Scientist: The target is probable small nuclear ribonucleoprotein F from Arabidopsis thaliana: MATIPVNPKPFLNNLTGKTVIVKLKWGMEYKGFLASVDSYMNLQLGNTEEYIDGQLTGNLGEILIRCNNVLYVRGVPEDEELEDADQD

The starting antibody Fv, numbered sequentially along each chain, is: VH: QVQLVQSGAEVKKPGASVKVSCKASGYTITRRSIHWVRQAPGQGLEWMGYIYPKNGNTKYNEKFKGKATMTSDTSASTAYMELSSLRSDDTAVYYCAHGHPGHQLLLHYWGQGTTVTVSS VL: DIVMTQSPSTLSASVGDRVTITCKASQSIESFLAWYQQKPGKAPKLLISDASTLQSGVPSRFSGSGSGTEFTLTISSLQPDDFATYFCQQGYGFTGTFGQGTKLEIK

Modelled complex:
Amino acid sequence: MATIPVNPKPFLNNLTGKTVIVKLKWGMEYKGFLASVDSYMNLQLGNTEEYIDGQLTGNLGEILIRCNNVLYVRGVPEDEELEDADQD
Amino acid sequence: QVQLVQSGAEVKKPGASVKVSCKASGYTITRRSIHWVRQAPGQGLEWMGYIYPKNGNTKYNEKFKGKATMTSDTSASTAYMELSSLRSDDTAVYYCAHGHPGHQLLLHYWGQGTTVTVSS
Amino acid sequence: DIVMTQSPSTLSASVGDRVTITCKASQSIESFLAWYQQKPGKAPKLLISDASTLQSGVPSRFSGSGSGTEFTLTISSLQPDDFATYFCQQGYGFTGTFGQGTKLEIK
Repeated sequence: MATIPVNPKPFLNNLTGKTVIVKLKWGMEYKGFLASVDSYMNLQLGNTEEYIDGQLTGNLGEILIRCNNVLYVRGVPEDEELEDADQD
Repeated sequence: QVQLVQSGAEVKKPGASVKVSCKASGYTITRRSIHWVRQAPGQGLEWMGYIYPKNGNTKYNEKFKGKATMTSDTSASTAYMELSSLRSDDTAVYYCAHGHPGHQLLLHYWGQGTTVTVSS
Repeated sequence: DIVMTQSPSTLSASVGDRVTITCKASQSIESFLAWYQQKPGKAPKLLISDASTLQSGVPSRFSGSGSGTEFTLTISSLQPDDFATYFCQQGYGFTGTFGQGTKLEIK
């Protein structure tokens, strides 16, 4: 059972279309919606904001993040927050 | 209750411009992209692009680059779409729509549509 | 650019029929597809997101399936309220391209 490698693609597919934060190994964070994930796990983000040391340092729009730079990817609770129950 | 209420119908001459408004209520406009969709008479839906009101980022369908300009005014909770150099084949219903919370390119709530008629 | 192709363009059916509308993508869009219903003079209404997730308030006779490049919308027992035009939309990448639509008419 545990000998089969876990494919990270299903985790990233669950986040596609949602707002994510991508932390780079180099310290920068990118917040945007996850537009696509290719077969090499490279990430495309839209409406992207760059944060360095918690400070907004740029609005970048569409970016490509190569997988070798990624420390982690996480969802952002605000996409799961209901503004009002009637909205969803 | 989320609502998108669009400005009224417009009749324009070729060469003019028109600016359609889309007022959001029931949610904070900066949280989701606002998309614009065109439907020519008797035709299907064409995705025109979106604006992200938080920072003004836009994405345009290449077909509408140079024709459409999307803007927003967060203090008025309103998105705008301006069409320039109008031609008779710009006659259509123009919809705004709110990005789905689970997938921002899918369209959850729609405005009622704004008919733009371009005739000589 | 991802091209979405619906078939058929027009479908004639009777109340009580099971109908299926197909949408094909020019490349894999995984499961990031929505279905919309549009009645004359009205804005489209989201029926199904992410290929198979039924939206709140949508009757259970509607269902969606598929992944990759082929997707279907099924209405298990057609009702009078279901005569409308149906559109698929892909949500992969940065653009939200629509199919050309399928008009469902009363036979």

All structures and outcomes here are model predictions, plausible but unconfirmed by measurement.

What does heavy-chain Gln104→Val do?

Colleague: It is predicted to be very harmful. The glutamine hydrogen-bonds to target Thr19, pairs backbones with Gly17 and rests against Phe33. With valine, the antibody has no reliable placement, so contacts cannot explain the loss. The start remains our reference.

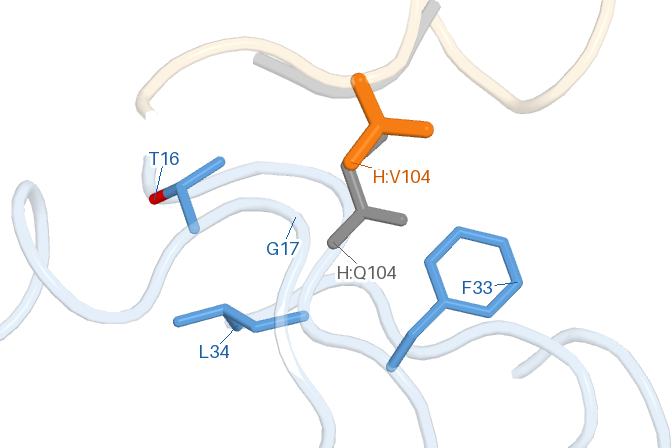
Heavy-chain Gln104→Val near target Gly17 and Phe33 (blue), with the old side chain gray, the new one orange, and the old binder overlaid on the new pose. Dashes in these pictures mark polar contacts in a single prediction; a bond that most other predictions lack is treated as absent in the text.

Scientist: How about heavy-chain His103→Asn with light-chain Glu30→Leu?

Colleague: Computed binding goes down. The antibody sits differently: heavy-chain position 103 moves from target Gly17 to Ser36, while light-chain position 30 trades polar bonds with target Lys9 and Asn13 for contact with Asn42, Leu64 and Arg66. Neither mutation can be blamed alone.

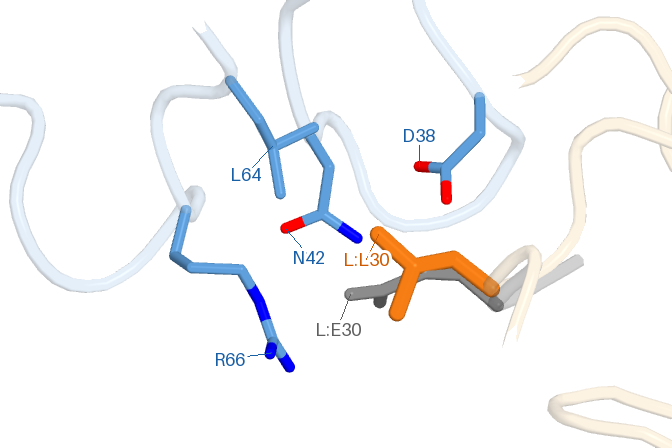
Light-chain Glu30→Leu near target Asn42, Leu64 and Arg66, with the old binder overlaid.

Scientist: And heavy-chain Gly26→Tyr with Gly102→Asp?

Colleague: The pair is predicted to be harmless, without benefit. Position 26 goes from grazing target Gln87 to lying against Asp84, while position 102 still only skims Thr16 through Lys18. New contacts with the target's acidic tail may offset lost bonds to Asn47 and Glu49. The reference stays.

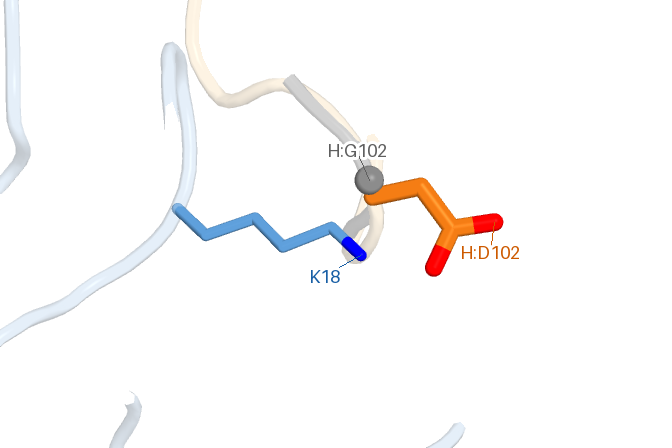
Heavy-chain Gly102→Asp beside target Lys18.

Scientist: What happens with heavy-chain His103→Arg?

Colleague: It is expected to reduce affinity sharply. Histidine lies against target Gly17, whereas the arginine variant finds no dependable pose. A longer, charged side chain may fit poorly so near the target's backbone.

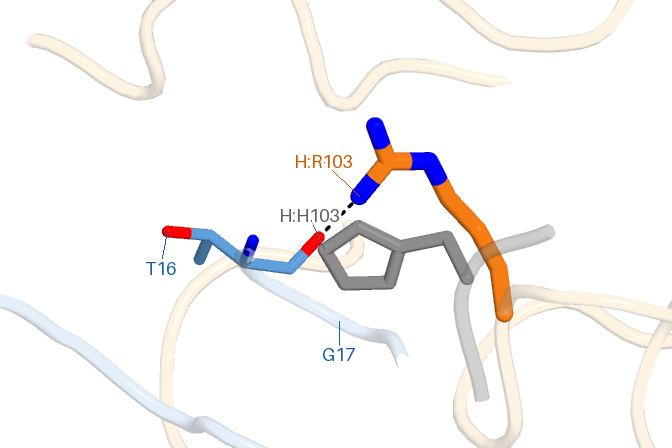
Heavy-chain His103→Arg near target Thr16 and Gly17.

Scientist: Suppose heavy-chain Gln104→Val comes with light-chain Phe32→Leu and Gln55→Arg?

Colleague: Computed binding is about unchanged, so the reference stands. In a shifted pose, heavy-chain Val104 keeps target Gly17 and Phe33 but loses Thr19. Light-chain Leu32 keeps target Thr16 but loses Asn13, and light-chain Arg55 newly brushes target Glu83. Given the first round, valine's effect apparently depends on the accompanying residues.

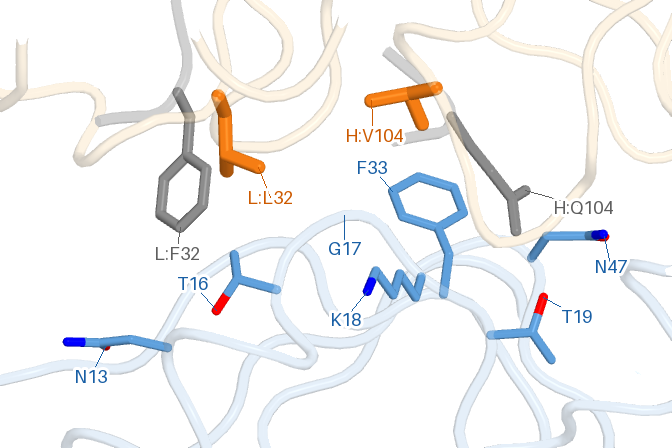
Heavy-chain Gln104→Val and light-chain Phe32→Leu near target Thr16, Gly17 and Phe33.

Scientist: What of heavy-chain Thr28→Asn, Arg31→Tyr and Tyr50→His?

Colleague: Together they are computed to be strongly unfavorable. In the reference, Thr28 has no steady partner, Arg31 forms a salt bridge with target Glu83, and Tyr50 meets target Phe33. Disturbing those contacts could matter, but the new pose is too uncertain to tell.

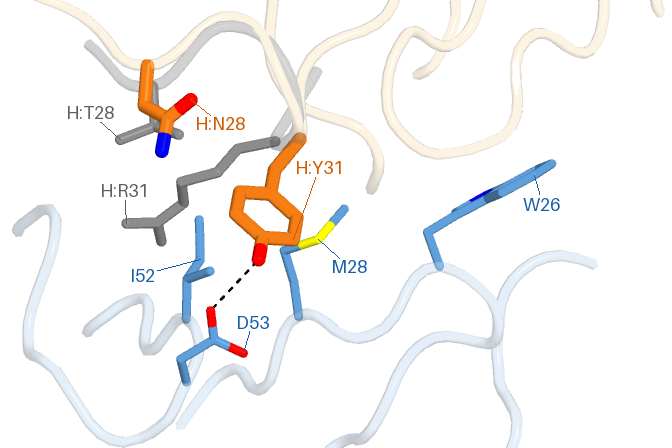
Heavy-chain Arg31→Tyr and Thr28→Asn near target Trp26, Met28 and Ile52, with the old binder overlaid.

Scientist: And heavy-chain Pro101→Gly and His108→Gly, plus light-chain Glu30→Leu?

Colleague: That variant is predicted to bind far more weakly, and its placement is unreliable. Of the original residues, only light-chain Glu30 engages the target appreciably. Two glycines might loosen the heavy chain's third binding loop, though this round doesn't isolate them.

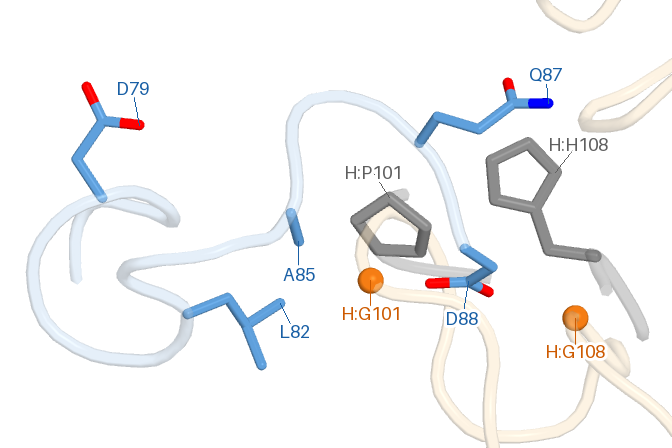
Heavy-chain Pro101→Gly and His108→Gly near target Leu82 and Asp88.

Scientist: What about heavy-chain Lys59→Arg with light-chain Glu30→Leu and Phe32→Leu?

Colleague: Computed binding goes up greatly, making this the reference. Heavy-chain Arg59 preserves the salt bridge to target Glu62. Light-chain Leu30 gives up its polar bonds to nestle against target Asn13 and Thr16, while light-chain Leu32 keeps Thr16 and exchanges Asn13 for Gly17. Heavy-chain Gln104 also gains a hydrogen bond to target Asn47 but loses its backbone bond to Gly17. Nonpolar packing around Thr16 may help, but both leucines also appear in variants with no gain, so credit belongs to the combination.

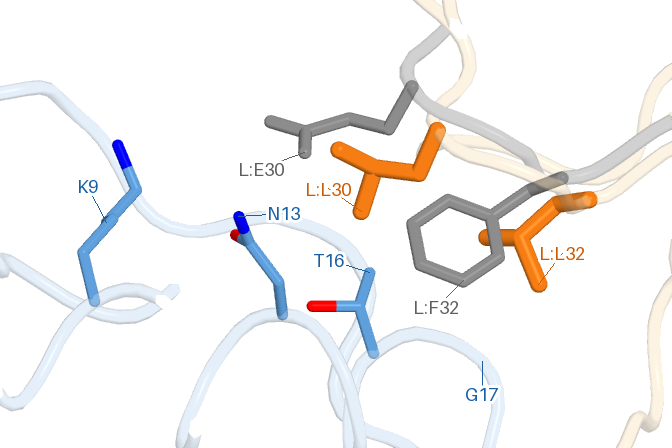
Light-chain Glu30→Leu and Phe32→Leu near target Lys9, Asn13, Thr16 and Gly17.

Scientist: How do heavy-chain Arg31→Ile and Arg32→Trp fare with light-chain Gly93→Leu?

Colleague: They are predicted to be very harmful, leaving no trustworthy pose. In the reference, Arg31 lies along target Leu82, Asp84 and Ala85, Arg32 grazes Leu82, and light-chain Gly93 pairs backbones with target Ala35. Removing positive charge near the acidic tail or crowding that pairing could be responsible.

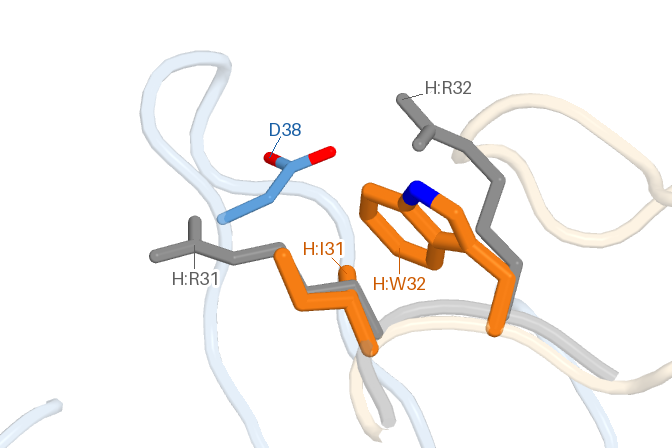
Heavy-chain Arg31→Ile and Arg32→Trp near target Asp38, with the old binder overlaid.

Scientist: And heavy-chain Gln104→Ser?

Colleague: It is expected to enhance affinity, and joins the reference. Serine drops glutamine's bond to target Asn47, keeps Phe33 and restores the backbone bond to Gly17. Heavy-chain Asn55 now hydrogen-bonds to target Asn47 and Glu49. In this background, a smaller side chain may let the loop settle against the target's strand.

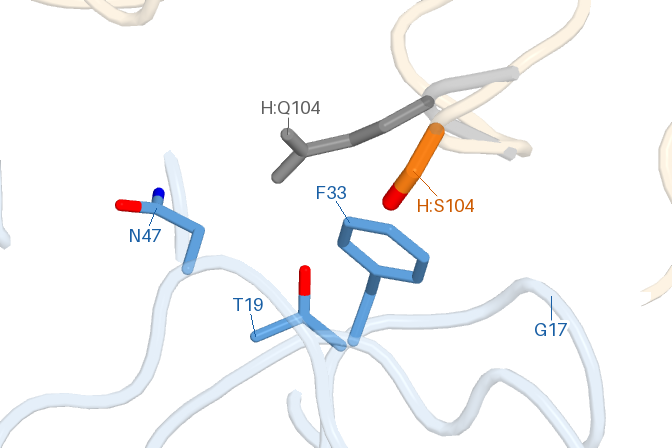
Heavy-chain Gln104→Ser among target Gly17, Thr19, Phe33 and Asn47.

Scientist: What follows from heavy-chain Arg31→Asn with light-chain Leu30→Tyr?

Colleague: Computed binding falls steeply. Heavy-chain position 31 trades contact with target Leu82 and Ala85 for a hydrogen bond to Glu81's backbone. Light-chain Tyr30 leaves target Asn13 and Thr16 for Lys9. The pose shifts and heavy-chain Asn55 loses its new bonds; either mutation could be the cause.

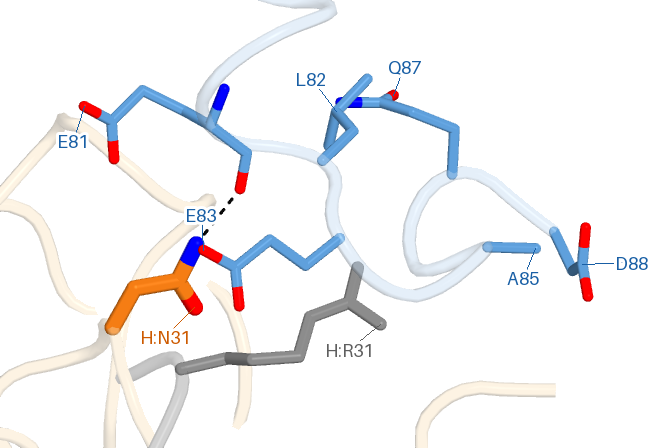
Heavy-chain Arg31→Asn near target Glu81, Leu82 and Ala85.

Scientist: How about heavy-chain His103→Asn with Ser104→Val?

Colleague: Predicted affinity hardly moves, and the reference holds. Valine retains serine's contacts with target Gly17 and Phe33, while asparagine meets Gly17 more faintly than histidine does.

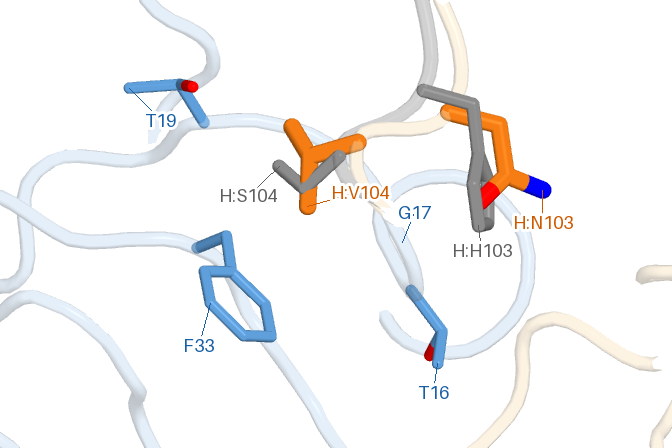
Heavy-chain Ser104→Val and His103→Asn near target Gly17 and Phe33.

Scientist: And heavy-chain Ser104→Val with light-chain Gln55→Arg?

Colleague: This is predicted to be slightly helpful, and becomes the reference. Valine again keeps target Gly17 and Phe33, and neither residue at light-chain position 55 has a steady partner. Heavy-chain contacts appear at target Asp79 and Glu83. Added positive charge might suit that acidic region, but the mutated residues' own contacts don't explain the gain.

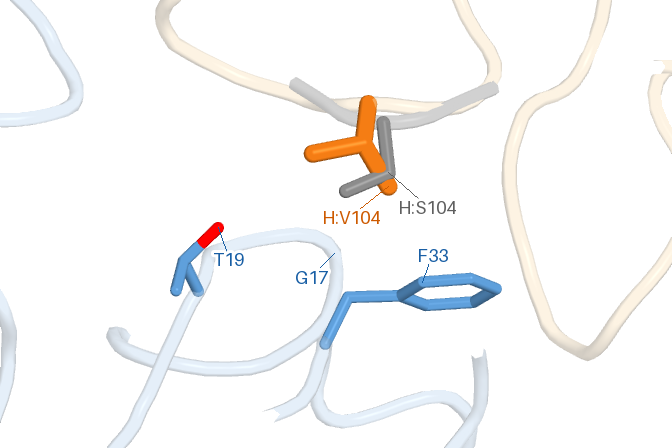
Heavy-chain Ser104→Val beside target Gly17, Thr19 and Phe33.

Scientist: What do heavy-chain Tyr50→Val and Pro101→His do?

Colleague: They are computed to be unfavorable. Valine loses tyrosine's contact with target Phe33. Histidine trades proline's contacts at target Glu80 and Leu82 for Asp79 and Glu83, including a backbone hydrogen bond. The rearranged tail contacts may not repay the lost aromatic packing.

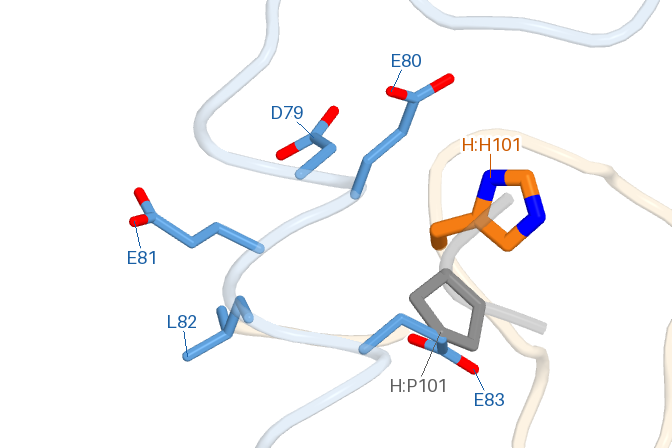
Heavy-chain Pro101→His near target Asp79 through Glu83.

Scientist: Which design ranks highest overall?

Colleague: The one carrying heavy-chain Lys59→Arg and Gln104→Val with light-chain Glu30→Leu, Phe32→Leu and Gln55→Arg. It has a confidently modelled interface and is predicted to bind far more tightly than the start: VH: QVQLVQSGAEVKKPGASVKVSCKASGYTITRRSIHWVRQAPGQGLEWMGYIYPKNGNTRYNEKFKGKATMTSDTSASTAYMELSSLRSDDTAVYYCAHGHPGHVLLLHYWGQGTTVTVSS VL: DIVMTQSPSTLSASVGDRVTITCKASQSILSLLAWYQQKPGKAPKLLISDASTLRSGVPSRFSGSGSGTEFTLTISSLQPDDFATYFCQQGYGFTGTFGQGTKLEIK

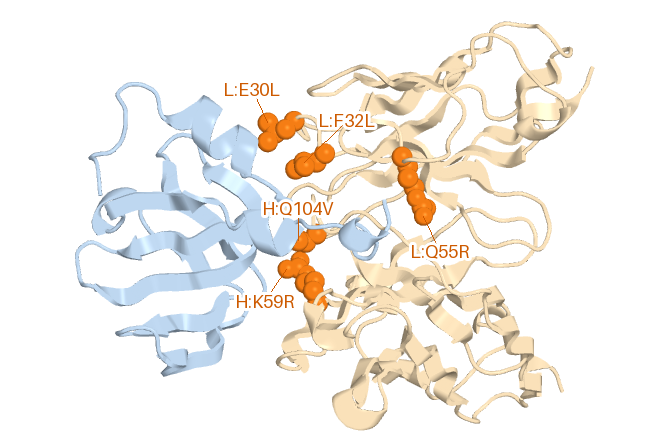
The final complex, with the target pale blue, the binder pale orange and side chains differing from the start as orange spheres.

Scientist: So what does this target want from a binder?

Colleague: The predictions favor aromatic and nonpolar cover for target Phe33, from heavy-chain Tyr50, Tyr52 and Leu105 and light-chain Phe94. They favor leucines at light-chain 30 and 32 around target Thr16, together with heavy-chain Arg59 opposite target Glu62. In that setting, heavy-chain 104 does well as a compact serine or valine, pairing backbones with target Gly17 as light-chain Gly93 does with Ala35. Heavy-chain Asn55 supplies hydrogen bonds to target Asn47 and Glu49, and heavy-chain Arg31 and Arg32 meet the acidic tail.

They argue against arginine at heavy-chain 103, and against valine at 104 in the otherwise unchanged start. Replacing heavy-chain Arg31, Tyr50 or Pro101, or enlarging light-chain Gly93, also looks risky, though that evidence comes only from combined mutations.